The site on dihydroneopterin aldolase, here an archaeal enzyme, poses a mixed chemical problem. An exposed β-strand edge offers backbone hydrogen bonds, while the helical surface beside it mingles greasy side chains with charged ones. A binder has to satisfy both.

Target sequence: MQESICLADLGMLSLKRRVLMTENSILVDILSKRFDGVTSLFLKNWKIDIDIGILPHEQGVLQPVLFDIEVHISGSSSPERDEIDAVVDYDYLRTLVNQTLNSRRFNLLESLASEILEGCLHPPEVIGACVSVSKLAVLDGEGEIGCSFSRIK

Starting design, a 70-residue minibinder: MRRFTVTGKNSRATVEAYYDEEGDVYVVDAVFESSDGIGSYSFEVEDNEEDAEEIADALERLYRELAAAE

Backbone model:
């Protein structure tokens, strides 16, 4: 029995989802070489029906969009205290997405993802982030088309 | 500048790594196409060419493994 964590073991996920998972592990590997105590927070598989797109038939019509967000934080609080001052937490990420979506209507997935990414990177303790946004009502309903933006400070 | 394409039976990945002078960042762009989707991926790395090269190397390994698994 092969027990390696290879890409074939991820076969129950779409190829796009498997690529995204591997790309985030690449970021963590790089950051872990440069920082002591990298912590990652994520919101994955978050499906929200939103009004987005540049085509006329998309205007004023909600469509399912899949959000995947991961932020990487340097471990500045590791041995000192075990709480508190967590400026970046799950509520921050959830609020950021909702505030971005409520701020205006977006035409492009790239614009939405980029704006969320900038918010993810705003706190100085965030040393890298990845934001992925995909339309699901595409390819006759059997796939996804999307983009992912990542940055390492 | 570095560019490569990895082609499998059911997938194709094109990767380009370069320095963006206007943004003063190293960029690794990838487009991955498959039967169940198309995705574009952009990595920006500030002030570290070595990290960008490591990302490109890791993506090449990933995409070659995916193609070999087809």
């Amino acid at each position: 029995m092969q027990e390696s964590i290879c890409l074939a073991d991820l076969g129950m996920l779409s190829l796009k989802r498997r690529v995204l998972m591997t790309e985030n592990s690449i970021l963590v590997d790089i950051l872990s070489k440069r920082f002591d105590g990298v912590t990652s927070l994520f919101l994955k598989n978050w499906k929200i029906d939103i009004d987005i797109g540049i085509l006329p038939h998309e205007q004023g019509v909600l469509q399912p969009v899949l959000f995947d967000i991961e932020v990487h934080i340097s471990g500045s609080s590791s041995p000192e205290r075990d709480e508190i001052d967590a400026v970046v937490d799950y509520d921050y990420l959830r609020t950021l997405v909702n505030q971005t979506l409520n701020s205006r209507r977006f035409n492009l997935l790239e614009s939405l993802a980029s704006e969320i990414l900038e918010g993810c990177l705003h706190p100085p303790e965030v040393i890298g982030a990845c934001v992925s946004v995909s339309k699901l009502a595409v390819l006759d309903g059997e796939g996804e088309i999307g983009c992912s933006f990542s940055r390492i400070k | 500048m570095r560019r490569f394409t990895v082609t499998g039976k059911n997938s194709r990945a094109t990767v380009e790594a370069y320095y963006d002078e206007e943004g003063d960042v190293y960029v690794v762009d990838a487009v991955f196409e498959s039967s169940d989707g198309i995705g574009s991926y952009s990595f920006e790395v500030e002030d570290n060419e070595e990290d960008a090269e490591e990302i490109a190397d890791a993506l090449e390994r990933l995409y070659r493994e995916l193609a070999a698994a087809e």

The binder pairs its fourth strand with target Glu144 to Ile152 and lays its helix against the target surface from Val19 to Arg34. All structures and binding effects here are computed, and none is measured. Each variant is compared with the template, the best design so far.

## Variant 1

With E46W and E65W, predicted binding is weaker. In the loop after the pairing strand, Trp46 keeps the glutamate's backbone bond to target Ile152 and its packing on Lys153, and adds packing on Arg151. Helix position 65 has no lasting contact before or after. These contacts do not explain the decline.

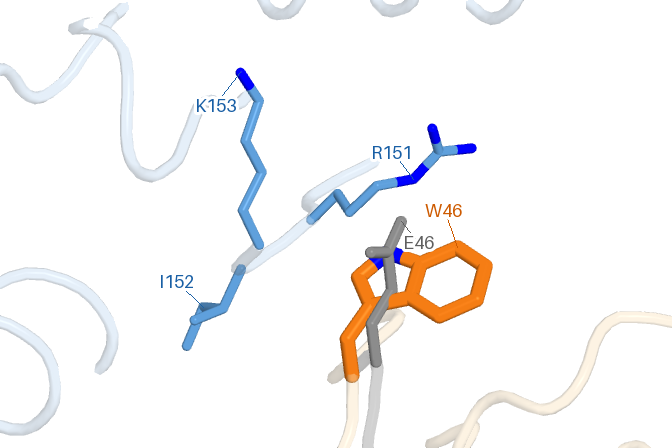
E46W beside target Arg151, Ile152 and Lys153, with the old side chain gray, the new one orange and target residues blue. In every panel, a dashed line is a polar contact in that particular model; the discussion ignores those that don't recur across predictions.

## Variant 2

N48D leaves predicted binding about the same. Loop residue Asn48 only grazes target Arg34, whereas aspartate forms a salt bridge with it. Water may compete well enough for these charges that pairing them gains little.

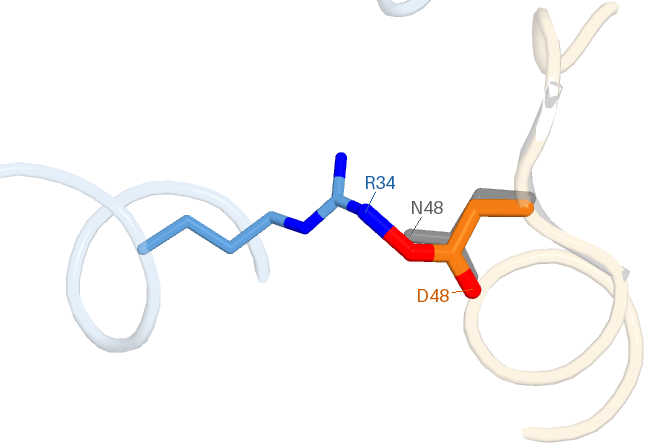
N48D beside target Arg34.

## Variant 3

The predicted effect of Y41P with F43R is strongly negative, and the binder can no longer be placed reliably. From the pairing strand, Tyr41 packs on target Val19, Glu23 and Ser148, and Phe43 on Glu23, Leu27 and Ser150. Proline lacks a backbone NH and may distort the strand, while arginine may bring charge into a partly greasy space. Either could be responsible.

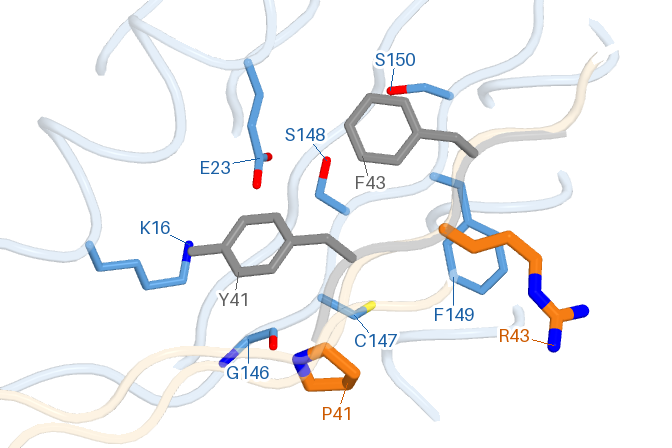
Y41P and F43R laid onto the template's pose, near target Glu23 and Gly146 to Ser150.

## Variant 4

V45Y is expected to give a weaker binder. At the strand's end, tyrosine packs on target Ile152, which valine hardly reaches. However, binder Glu46 loses its backbone bond to Ile152, Glu44 its packing on target Arg151, and Asp36 its hydrogen bond to target Leu15. The larger ring plausibly unsettles the pairing.

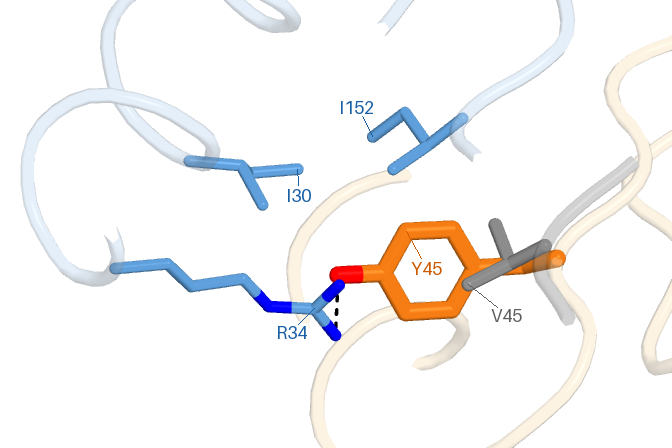
V45Y among target Ile30, Arg34 and Ile152.

## Variant 5

I38N and D51Q together weaken predicted binding. Ile38 makes backbone bonds to target Glu144 and Gly146; asparagine keeps only the second, and binder Asp36 also lets go of Glu144. In the helix, Gln51 replaces the aspartate's salt bridge to target Arg34 with a hydrogen bond and packing. Strand fraying and lost charge are both possible causes.

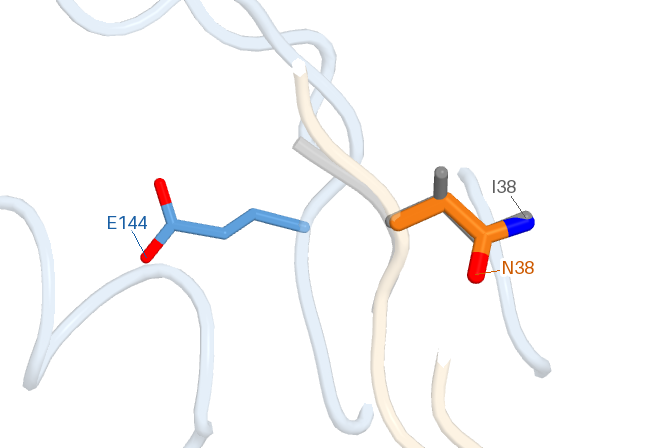
I38N beside target Glu144.

## Variant 6

For D36E with E46K, the predicted effect is roughly neutral. In the loop before the strand, Glu36 keeps the hydrogen bonds to target Leu15 and Glu144 but stops packing on Ser14. Lys46 leaves target Lys153 yet retains the backbone bond to Ile152. The surviving hydrogen bonds may be why even a charge reversal is tolerated.

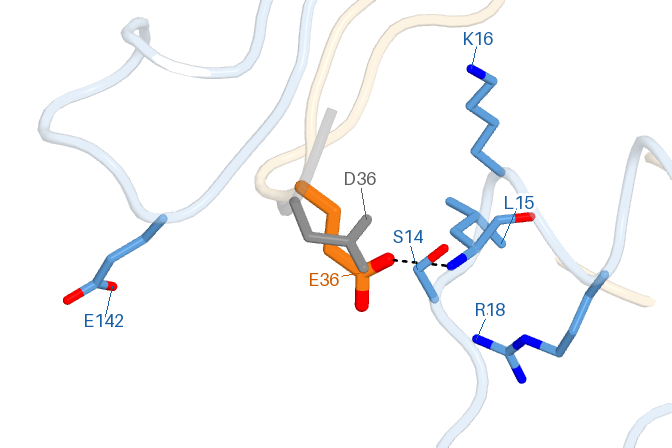
D36E near target Ser14, Leu15 and Lys16.

## Variant 7

D36E with E54D is expected to bind much like the template. Glu36 keeps the aspartate's contacts and adds packing on target Leu15. In the helix, the shorter Asp54 gives up packing on target Ile30 but preserves the salt bridge to Lys33. Both charges are conserved, which may account for the unchanged outcome.

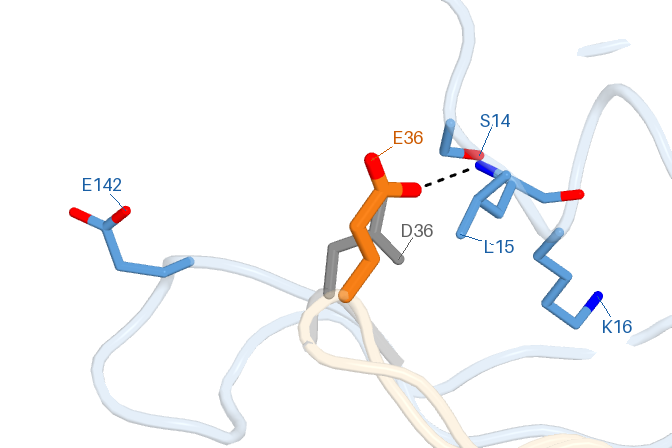
D36E with target Ser14, Leu15, Lys16 and Glu142.

## Variant 8

Predicted binding hardly moves with F32Y and S40N. On the third strand, Phe32 packs on target Leu15 and Val19, whereas tyrosine merely brushes Leu15. Asn40 maintains the backbone bonds to target Gly146 and Ser148 and adds packing on Cys147. Gain and loss may cancel.

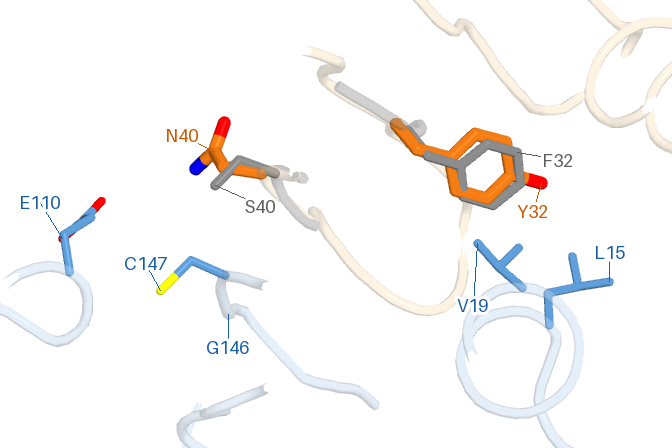
F32Y and S40N near target Leu15, Val19, Gly146 and Cys147.

## Variant 9

E44F with E65I makes predicted binding stronger. On the pairing strand, Phe44 gives up the glutamate's salt bridge to target Arg151 but packs on both Arg151 and Phe149, with its backbone bonds intact. Binder Glu46 takes over the salt bridge. Ile65 just grazes target Leu7, so the ring seems the likelier contributor, though this pair cannot establish that. Both edits enter the template.

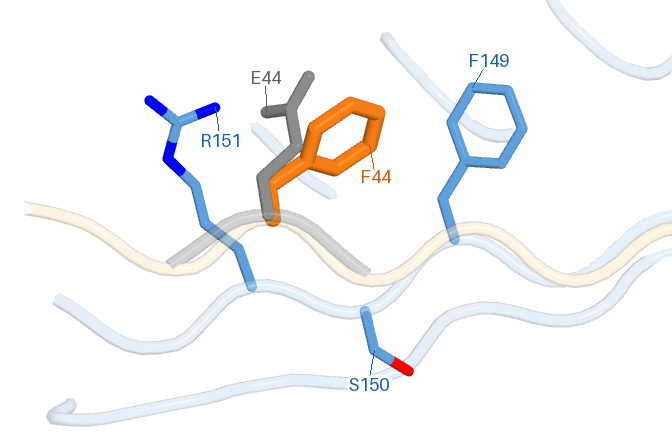
E44F beside target Phe149, Ser150 and Arg151.

## Variant 10

E46W with A58I is expected to be a much weaker binder. Trp46 packs on target Arg151 but forfeits the salt bridge, the backbone bond to Ile152 and the packing on Lys153. Ile58 meets target Ile26 as alanine does, while binder Glu54 and Leu62 lose packing on target Ile30 and Val19. The added bulk may displace the helix, although the two effects cannot be separated.

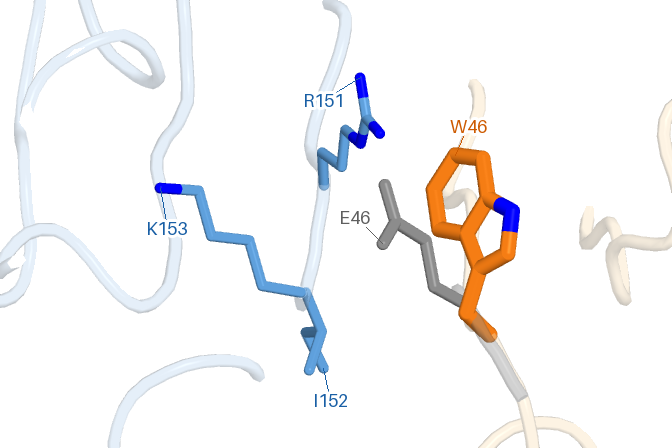
E46W near target Arg151, Ile152 and Lys153.

## Variant 11

G39M has a positive predicted effect. Glycine, in the pairing strand, scarcely reaches target Lys16 and Gly146; methionine packs on both and on Cys147. Its flexible, nonpolar chain probably fills vacant space, outweighing binder Asp36's lost hydrogen bond to target Leu15 and Tyr63's lost packing on target Val19. Met39 is carried forward.

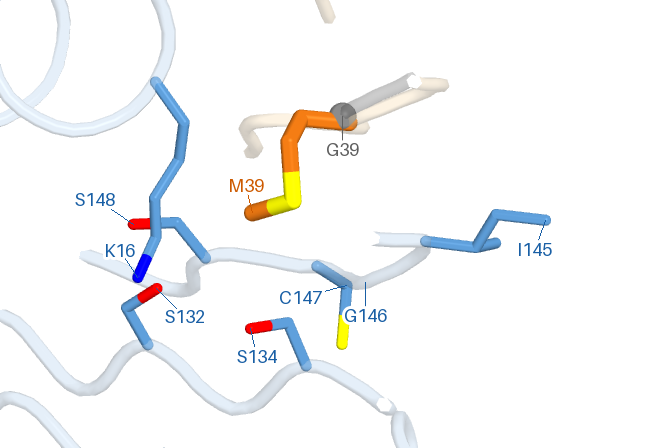
G39M among target Lys16, Ser132, Ser134 and Ile145 to Ser148.

## Variant 12

With D47N and N48D, predicted binding is stronger. Neither new loop residue holds a persistent target contact in this model, but binder Val45 now packs on target Ile152. Moving the charge may reshape the loop; the direct contacts offer no explanation. Both edits are kept.

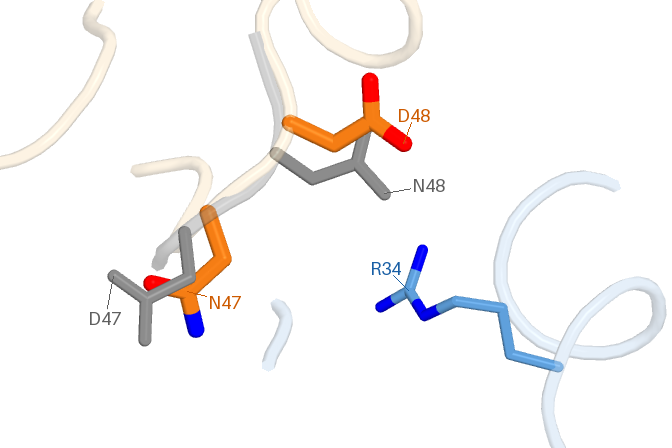
D47N and N48D near target Arg34.

## Variant 13

D36K with I55L is expected to be a stronger binder. Lys36 retains the backbone bond to target Glu144 and drops the aspartate's packing on Met12. Leucine shifts helix position 55 from target Ile30 to Leu27, and binder Leu59 gains packing on target Glu23. A better-seated helix or a positive charge near target glutamates could be the reason. This variant becomes the template.

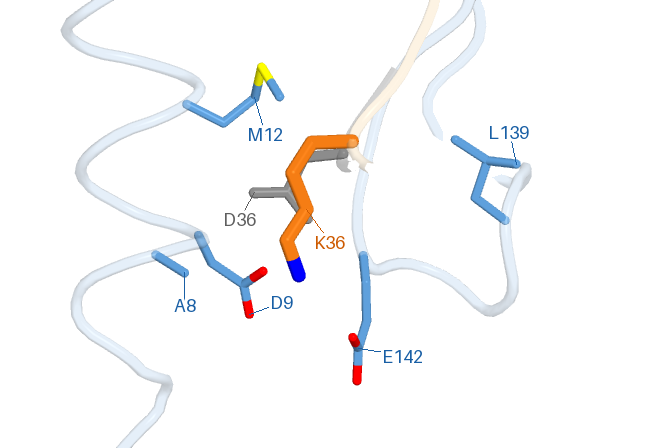
D36K near target Asp9, Met12, Leu139 and Glu142.

## Variant 14

F43Y and L59W make predicted binding far weaker. Tyr43 gains a hydrogen bond to target Glu23 but loses the phenylalanine's packing on Leu27. From the helix, Trp59 reaches target Val19 as well as Glu23, while binder Tyr41 loses target Leu20 and Glu23. Two enlarged side chains probably crowd this region, with neither one's share known.

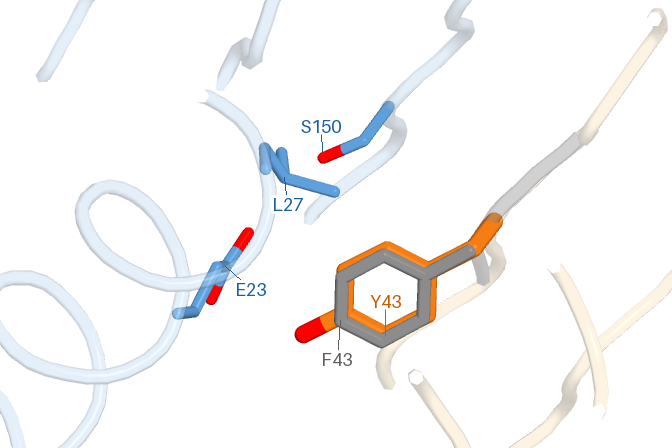
F43Y beside target Glu23, Leu27 and Ser150.

## Variant 15

F44E, a return to the starting residue, has a large negative predicted effect. Glutamate keeps the backbone bonds and the packing on target Arg151, and restores its salt bridge, while binder Glu46 stops packing on target Ile152. This single edit isolates position 44 and supports crediting the ring in variant 9. An aromatic face against arginine apparently serves better here than an opposite charge.

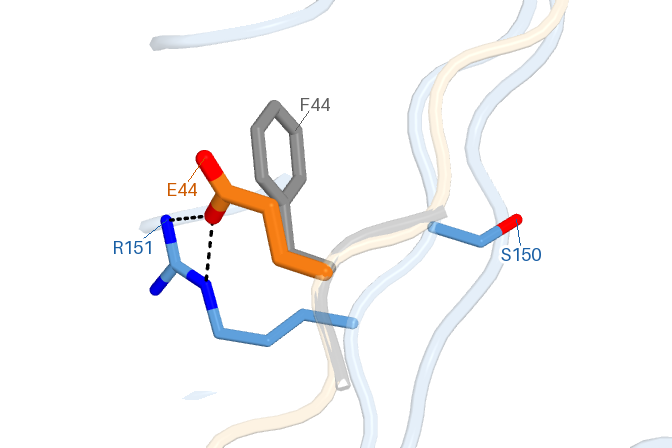
F44E beside target Ser150 and Arg151.

## Variant 16

I38H leaves predicted binding essentially level. Histidine preserves both backbone bonds, to target Glu144 and Gly146, and adds packing on Ile145. This suggests that position 38 contributes mainly through its backbone.

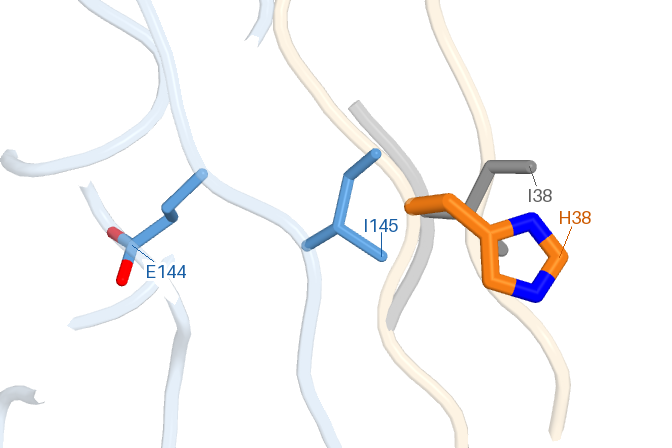
I38H beside target Glu144 and Ile145.

## What the target wants

The best design is variant 13, carrying D36K, G39M, E44F, D47N, N48D, I55L and E65I. It has a confidently modelled interface and is expected to bind far more strongly than the starting design.

Final sequence: MRRFTVTGKNSRATVEAYYDEEGDVYVVDAVFESSKGIMSYSFFVENDEEDAEELADALERLYRILAAAE

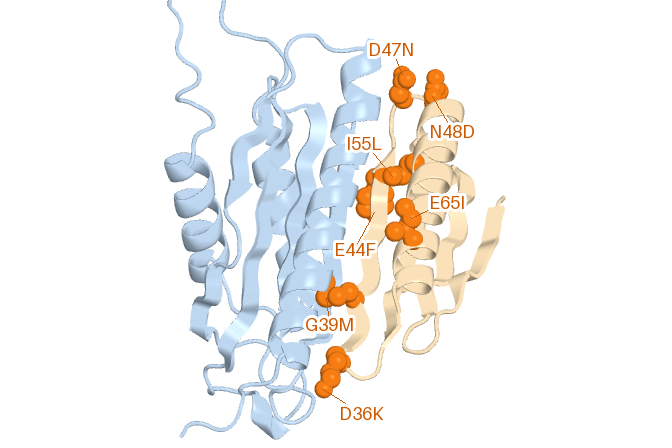
The final complex, with the target pale blue, the binder pale orange and side chains that differ from the start as orange spheres.

The predictions favor unbroken backbone pairing from binder positions 36, 38, 40, 42, 44 and 46 to target Glu144 through Ile152. Along that strand, the best-supported choices are methionine at 39 and phenylalanine at 44. They also favor keeping binder Tyr41 and Phe43 against the target helix, and a compact valine at 45.

On the binder helix, the favored design uses modest nonpolar residues, Leu55, Ala58, Leu59 and Leu62, against target Leu27, Ile26, Glu23 and Thr22. Its acidic Asp51 and Glu54 meet target Lys33 and Arg34, and Glu46 meets target Arg151.

The predictions argue against tyrosine at 45 and glutamate at 44. With less certainty, since these edits came in pairs, they also disfavor proline at 41, arginine or tyrosine at 43, tryptophan at 46 or 59, isoleucine at 58, and asparagine at 38 with glutamine at 51. An added salt bridge alone does not ensure a predicted gain, and extra bulk appears useful only where it leaves the strand pairing and neighboring packing largely intact.